The binder covers a patch of a bacterial four helix bundle protein where a helix near the N-terminus lies alongside the C-terminal helix. Charged side chains cluster on one part of this surface, while leucine, isoleucine, methionine and phenylalanine make another part hydrophobic. All structures and binding outcomes here are computed, and none is measured.

Target sequence: MMAKFRFQDLLIWQRAIVVGNKLIDISEKLEEIKKFRFAEQLRVAALSVSNNIAEGSGSNSTADFRRFLNFAHRSVFENANIILVLNLRLLVSDKDLADLLEDLDILARMISSFSKSLK

Starting design, a 73-residue minibinder: DAFEEMAVSKLRELAEKYNSGEISEEEAKDELKRRIGPDIDDQEFLNEVLDLFRKMDLKAALRLSLRTDFGDN

Structure prediction before any mutation:
Amino acid sequence: MMAKFRFQDLLIWQRAIVVGNKLIDISEKLEEIKKFRFAEQLRVAALSVSNNIAEGSGSNSTADFRRFLNFAHRSVFENANIILVLNLRLLVSDKDLADLLEDLDILARMISSFSKSLK
Amino acid sequence: DAFEEMAVSKLRELAEKYNSGEISEEEAKDELKRRIGPDIDDQEFLNEVLDLFRKMDLKAALRLSLRTDFGDN
Repeated sequence: MMAKFRFQDLLIWQRAIVVGNKLIDISEKLEEIKKFRFAEQLRVAALSVSNNIAEGSGSNSTADFRRFLNFAHRSVFENANIILVLNLRLLVSDKDLADLLEDLDILARMISSFSKSLK
Repeated sequence: DAFEEMAVSKLRELAEKYNSGEISEEEAKDELKRRIGPDIDDQEFLNEVLDLFRKMDLKAALRLSLRTDFGDN
């Protein structure tokens, strides 16, 4: 029987993984056109959201979990900034930008709401 | 879409346990709160989700869960 981690059941983690994979798809396109430094920075930022959620879920206290959720929330803003920069440099289309910003906005609001629900 | 598929799959596992009697209504509600993070004032919401579990309408259950997490705008 394969072990399951409880963070896998969290809606915030599930959405972070899906949004993160979309961002990683963009990083792979950047690699194809030899924008290696942008690709590397985006991949790290994309993984940071779900990493912080997963790490926080292993916390012994609600306060510690909320601290990691704040880091995850801030990482969502970092991803939004990177995508905006990439769009200004014509590396991400206006349509992809709009779709990703909506996904990131929803994710940030989900993380914030979940964090507030912890007591 | 990939998020919906993943989230529905996880809710299906919970719904099956609740419907079979493996877990009680209170245990199912506690797990929903852990996954979504609603406050205790949402008992009507939790009852609606469990009703949808009985119908196995997991897409509706997911949409209802998402509305509670960050408000519907």

At the start, binder helix 1 rests against target Gln14, Arg15 and Val18 and forms salt bridges with target Lys4 and Asp9. Helix 2 meets target Arg6 and Asp9, and helix 4 reaches target Ile106, Arg109, Met110 and Ser113. Each variant is made from the running best, initially the starting design, and its mutations carry forward only if it takes that place.

The K10H/E31D variant's predicted affinity probably sinks below that of the running best. Binder Lys10 originally forms a salt bridge with target Asp9 while lying near target Lys4, and binder Glu31 sits close to the like charge of that same aspartate. The variant cannot be placed reliably on the target, so its contacts are unknown and neither mutation can be singled out.

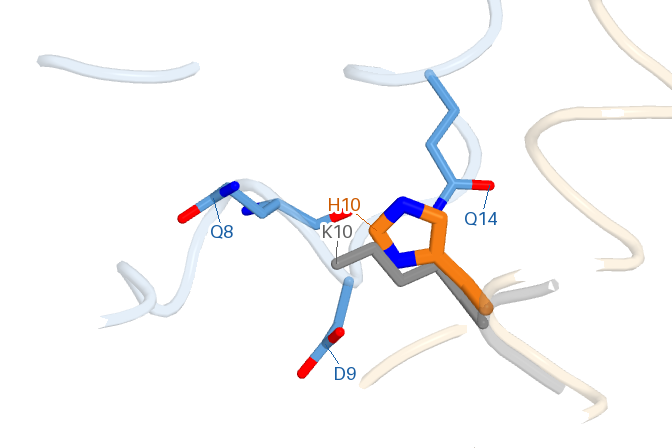
K10H near target Gln8, Asp9 and Gln14, with the old side chain in gray, the new one in orange and target residues in blue. Each close-up shows one of several predicted models, with close polar atoms joined by dashes; only those that persist from model to model count as bonds in the text.

Predicted binding to the target under E31A is severely impaired. Taking a negative charge on helix 2 away from target Asp9 might be expected to relieve repulsion, yet the variant has no dependable docked arrangement. The glutamate presumably contributes something that outweighs the repulsion, though its starting contacts do not show what.

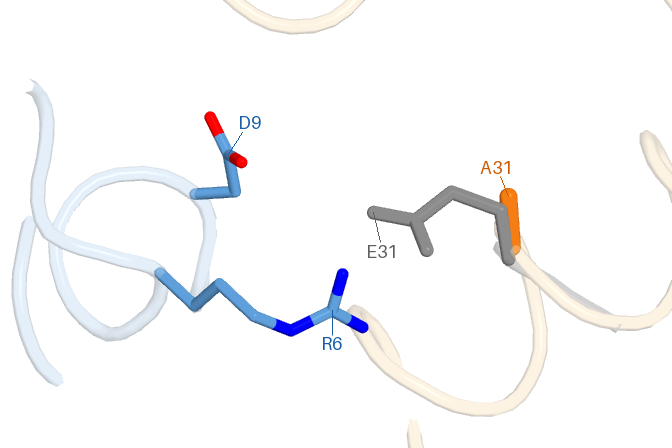
E31A, overlaid on the earlier design's pose, with target Arg6 and Asp9.

D69A likely makes the design a far tighter binder than the running best, according to the prediction. Binder Asp69, in helix 4, makes a backbone hydrogen bond to target Ser113, whereas alanine only grazes that serine. Elsewhere, binder Pro38 gains contact with target Phe114 and binder Leu62 with target Leu11, while binder Lys10 loses its salt bridge to target Asp9. Removing a carboxylate beside the hydrophobic patch may let the surfaces settle together. D69A is carried forward.

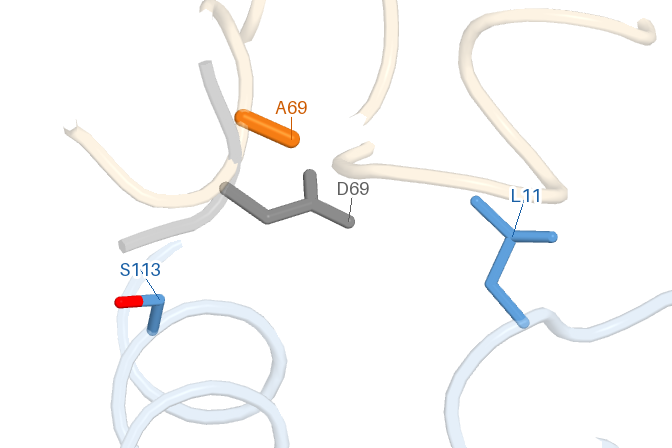
D69A with target Leu11 and Ser113.

Against the target, the R34L/D39S variant is predicted to perform on par with the running best. Binder Arg34, in helix 2, lies against target Arg6, hydrogen bonds to its backbone and pairs with target Asp9. Leucine merely brushes target Arg6, Leu10 and Phe114. In the following binder loop, Ser39 keeps the aspartate's contacts with target Ser117 and Lys119 and adds a hydrogen bond to the Ser117 backbone. A loss and a gain may cancel, and neither mutation is kept.

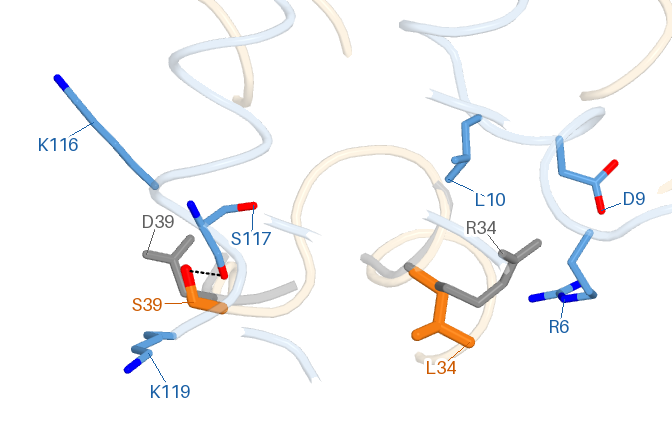
R34L and D39S with target Arg6, Asp9, Leu10, Ser117 and Lys119.

In simulations of the complex, the E31R variant is predicted to bind far less favorably than the running best. In the design carrying D69A, binder Glu31 forms a salt bridge with target Arg6. Arginine finds no lasting partner, and binder Arg34 also loses its packing against target Arg6. Together with E31A, this suggests that an acid able to reach Arg6 is worth the cost of sitting near target Asp9.

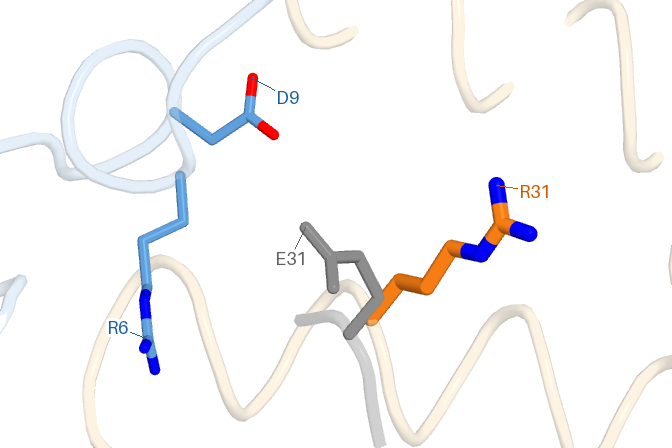
E31R with target Arg6 and Asp9.

The R35M/D39P variant is built from the running best, and toward the target it is predicted to be much the weaker binder. In helix 2, Met35 keeps the backbone hydrogen bond with target Leu11 and still touches target Asp9, but cannot form arginine's salt bridge to it. Binder Pro39 loses the backbone hydrogen bond with target Ser117 and the contact with target Lys119. Proline has no amide hydrogen and restricts loop shape, which could explain that loss, but either mutation may account for the outcome.

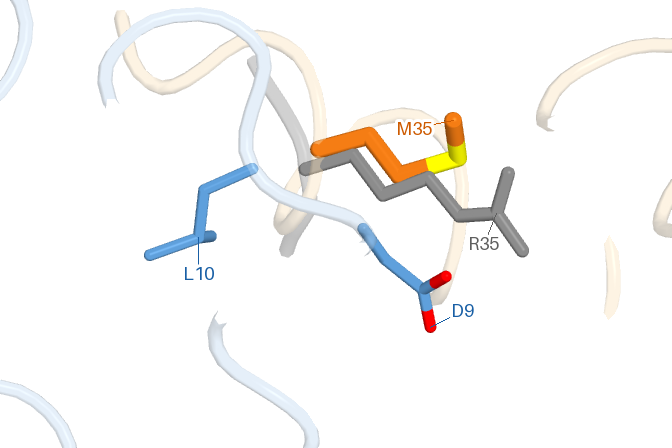
R35M with target Asp9 and Leu10.

The D39G/S65I variant's computed affinity probably rises above that of the running best. Binder Gly39 gives up the aspartate's packing against target Ser117 and Lys119 but retains the backbone hydrogen bond with Ser117. In helix 4, Ile65 lightly meets target Leu11, where serine had no persistent contact. Several contacts elsewhere disappear, including that of binder Leu62 with target Leu11, so the contacts do not readily explain the gain. A more relaxed loop or a more stable helix might contribute. Both mutations are carried forward.

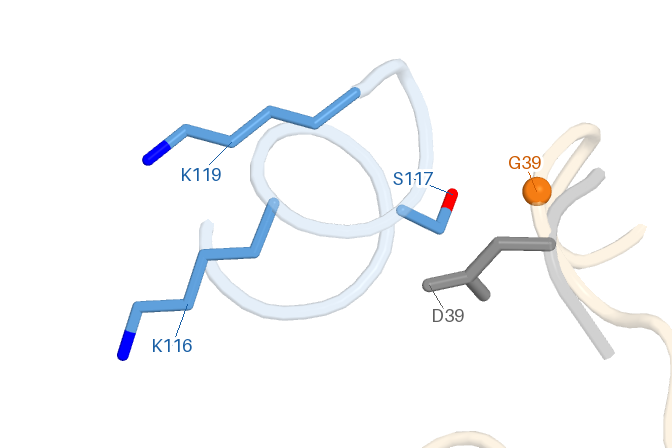
D39G with target Lys116, Ser117 and Lys119.

Modelled binding to the target under A2G is preserved. The methyl group of binder Ala2, at the beginning of helix 1, rests on target Val18, and glycine leaves only a faint touch. This small contact appears to contribute little. The running best keeps its alanine.

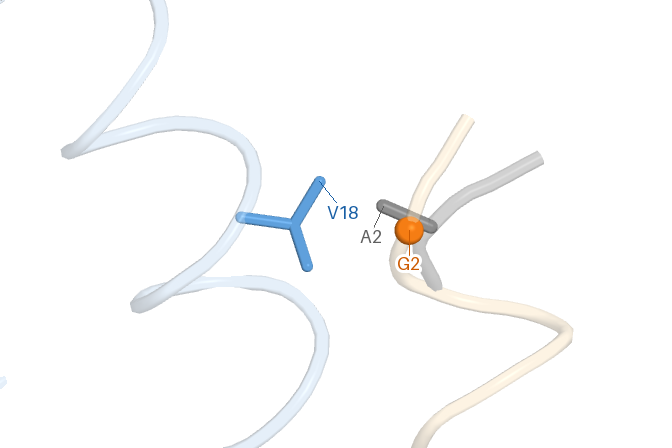
A2G with target Val18.

R34Q/L66E is expected to make the design a looser binder than the running best. Binder Gln34 loses arginine's hydrogen bond to the target Arg6 backbone and its salt bridge with target Asp9, and only skims the surface. In helix 4, Glu66 trades leucine's light contacts with target Leu11, Arg15 and Met110 for a salt bridge with Arg15. Binder Glu31 also regains its bridge to target Arg6. These charge pairs apparently cannot offset the losses at position 34, the cost of a carboxylate beside hydrophobic residues, or both.

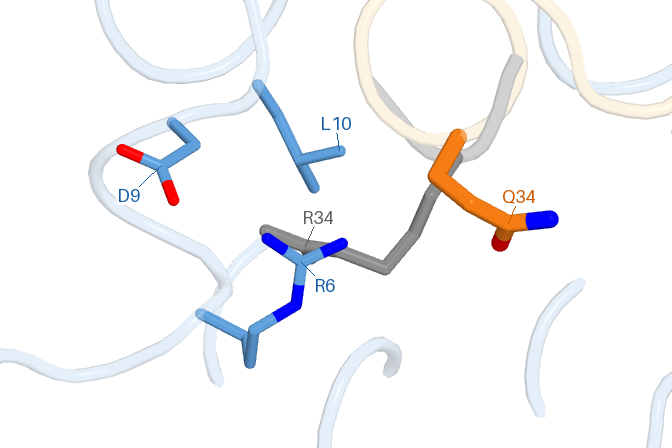
R34Q with target Arg6, Asp9 and Leu10.

Against the target, the K10Y/G37T variant is predicted to perform far worse than the running best. Binder Tyr10 removes a positive charge near target Lys4, hydrogen bonds to target Gln8 and lies against target Asp9 and Gln14. In the binder loop, Thr37 presses on target Ser117, which glycine hardly reached. However, binder Ile36 and Phe70 both lose contact with target Leu11, and binder Arg34 no longer packs against target Arg6. One or both larger side chains may gain local contacts by shifting the rest of the interface.

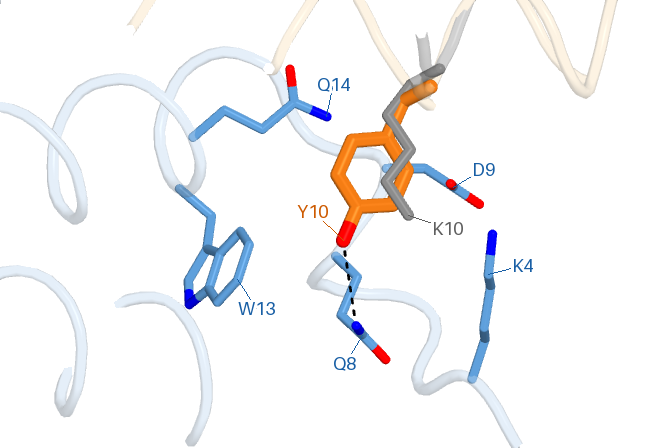
K10Y with target Lys4, Gln8, Asp9, Trp13 and Gln14.

In simulations of the complex, the R34Y/D72I variant is predicted to bind more favorably than the running best. Binder Tyr34 gives up the salt bridge with target Asp9 but, unlike leucine or glutamine, keeps both the packing against target Arg6 and the hydrogen bond to its backbone. It also covers target Leu10, and binder Glu31 pairs with target Arg6 again. Near the binder's C-terminus, Ile72 settles against target Ile106 and Arg109, where aspartate made no stable contact. Added nonpolar contact at either site could explain the gain. Both mutations are carried forward.

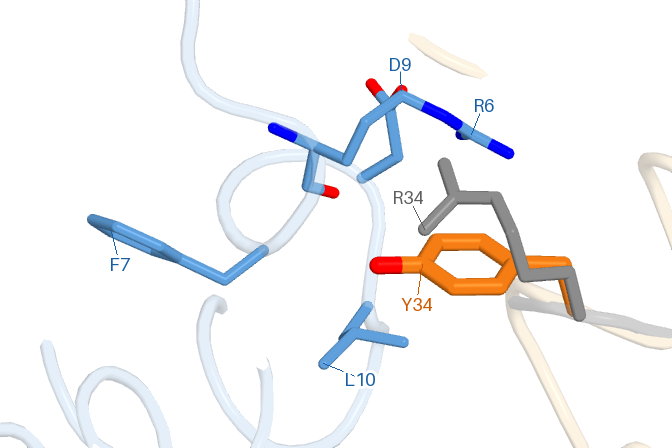
R34Y with target Arg6, Phe7, Asp9 and Leu10.

The G39S/L62F variant, built from this new running best, is the weaker binder in the prediction. Binder Ser39 keeps the backbone pairing with target Ser117 and adds packing and another hydrogen bond there. In helix 4, Phe62 loses leucine's slight contact with target Leu11, and binder Ile36 also comes away from Leu11. Serine at position 39 appeared earlier in a neutral variant, which casts some suspicion on the bulky phenylalanine, but neither mutation is tested alone.

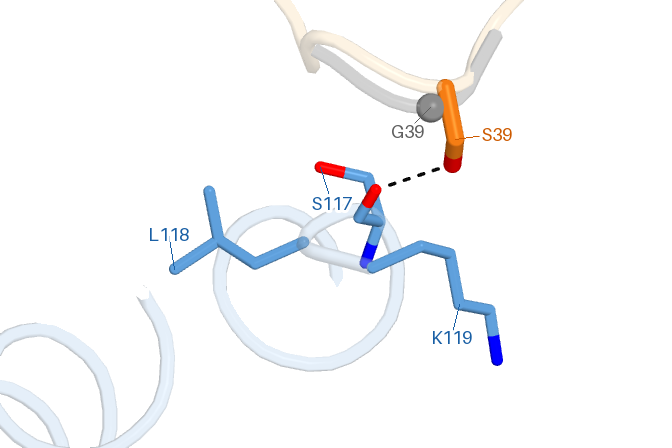
G39S with target Ser117, Leu118 and Lys119.

The I65M variant's predicted affinity probably stays level with that of the running best. Methionine loses isoleucine's marginal contact with target Leu11. Binder Phe70 gains target Ile12 and Phe114, while binder Leu66 parts from target Met110 and binder Ile72 from target Arg109. Packing around helix 4 seems to be redistributed without net benefit, and Ile65 stays.

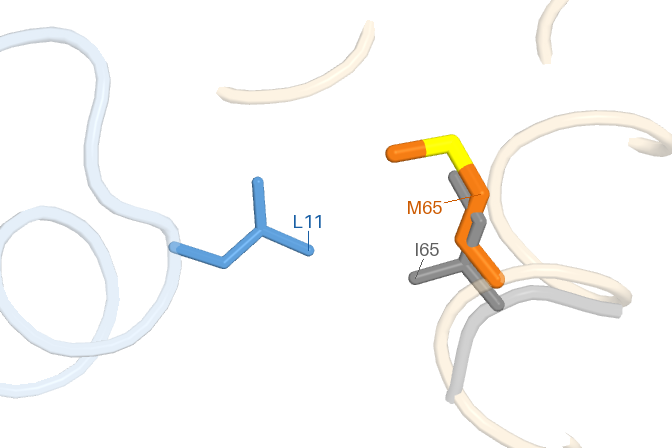
I65M with target Leu11.

Computed binding to the target under M6I/F70L is impaired. In helix 1, Ile6 meets target Gln14 as methionine does. In helix 4, Phe70 spans target Leu11, Met110 and Ser113, whereas leucine sits against target Ile106, Arg109 and Met110, and binder Ile72 loses its hold on Ile106 and Arg109. Target Leu11 gains binder Phe3 and Leu66 but loses binder Ile36. The rearrangement points toward F70L as the cause, without excluding M6I.

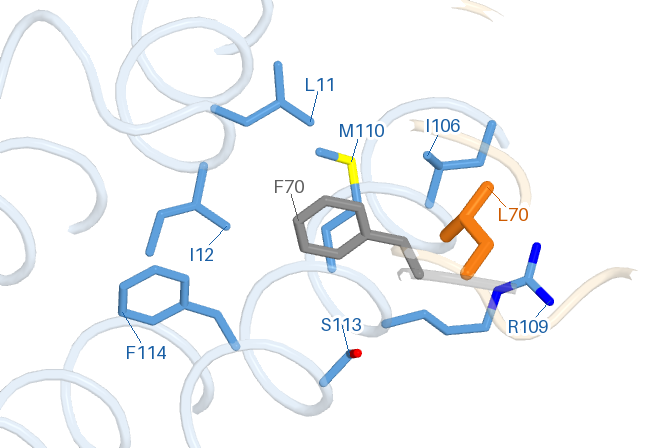
F70L with target Leu11, Ile106, Arg109, Met110 and Ser113.

F70Y likely leaves the modelled binder neither tighter nor looser than the running best. Tyrosine stays against target Met110 and Ser113, although both it and binder Ile36 lack the earlier contact with target Leu11. The site seems to accept either aromatic ring, and losing these Leu11 contacts is evidently not always costly. Phe70 is retained.

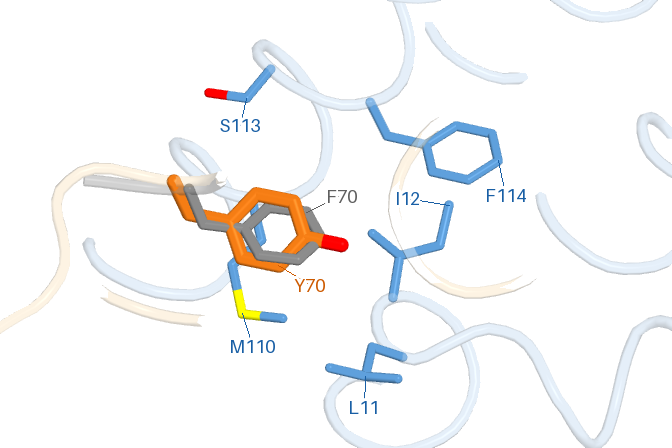
F70Y with target Leu11, Ile12, Met110, Ser113 and Phe114.

Against the target, the F3H/F70L variant is predicted to perform far worse than the running best. Binder Phe3, in helix 1, lies across target Gln14, Arg15 and Val18, and the smaller, more polar histidine loses Gln14. Binder Leu70 holds only target Met110, while binder Ile36 leaves target Leu11 and binder Ile72 leaves target Arg109. Both variants containing F70L fall behind, and the larger drop here suggests that Phe3 matters too, though its effect is not isolated.

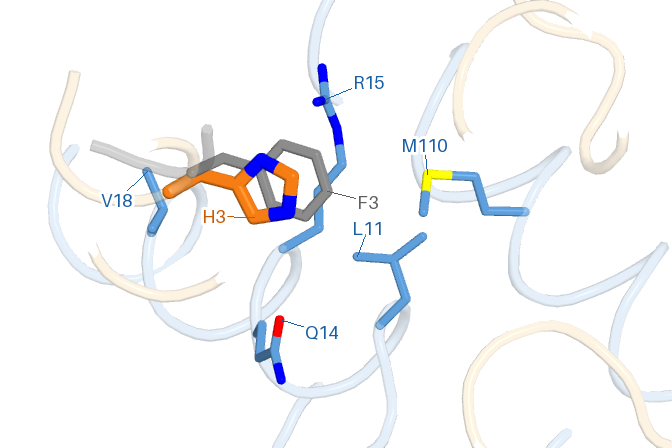
F3H with target Leu11, Gln14, Arg15, Val18 and Met110.

The best design overall is the R34Y/D72I variant, which also carries D69A, D39G and S65I. It is predicted to bind far better than the starting design, and its interface is modelled with confidence.

Final sequence: DAFEEMAVSKLRELAEKYNSGEISEEEAKDELKYRIGPGIDDQEFLNEVLDLFRKMDLKAALRLILRTAFGIN

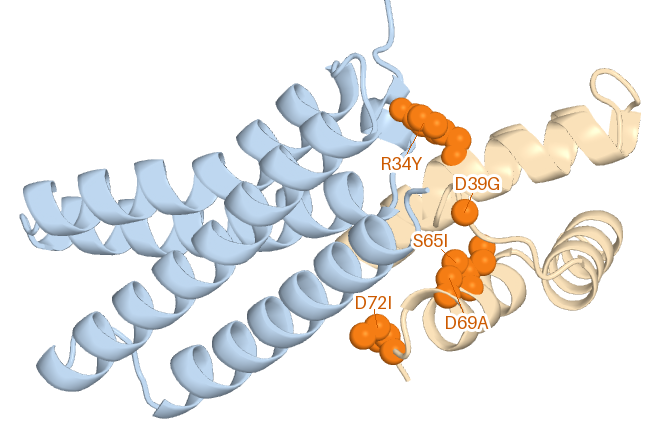
The whole final complex, with the target in pale blue, the binder in pale orange and side chains that differ from the start as orange spheres.

At the charged part of this target, the predictions favor a glutamate at binder position 31, within reach of target Arg6. They favor a side chain at position 34 that both lies along Arg6 and hydrogen bonds to its backbone, as tyrosine and arginine do. In the best design, binder Arg35 and Ile36 extend the interface over target Asp9 and Leu11. The following loop places Pro38 on target Phe114 and Leu118, with a glycine at position 39 whose backbone pairs with target Ser117.

Over the hydrophobic part, the predictions favor a small, uncharged alanine at binder position 69, the only gain traced to a single mutation. They also lean toward an aromatic ring at position 70 over target Met110 and Ser113, isoleucine at 72 against target Ile106 and Arg109, and phenylalanine at 3 across target Gln14, Arg15 and Val18. Binder positions 2 and 65 appear more tolerant.

The clearest things to avoid in the binder are removing or reversing the charge at position 31 and leaving aspartate at 69. Paired mutations also argue, less directly, against proline at 39, leucine at 70 and extra bulk at 10, 37 or 62. An added hydrogen bond or salt bridge does not ensure better predicted binding when existing contacts are lost along with it.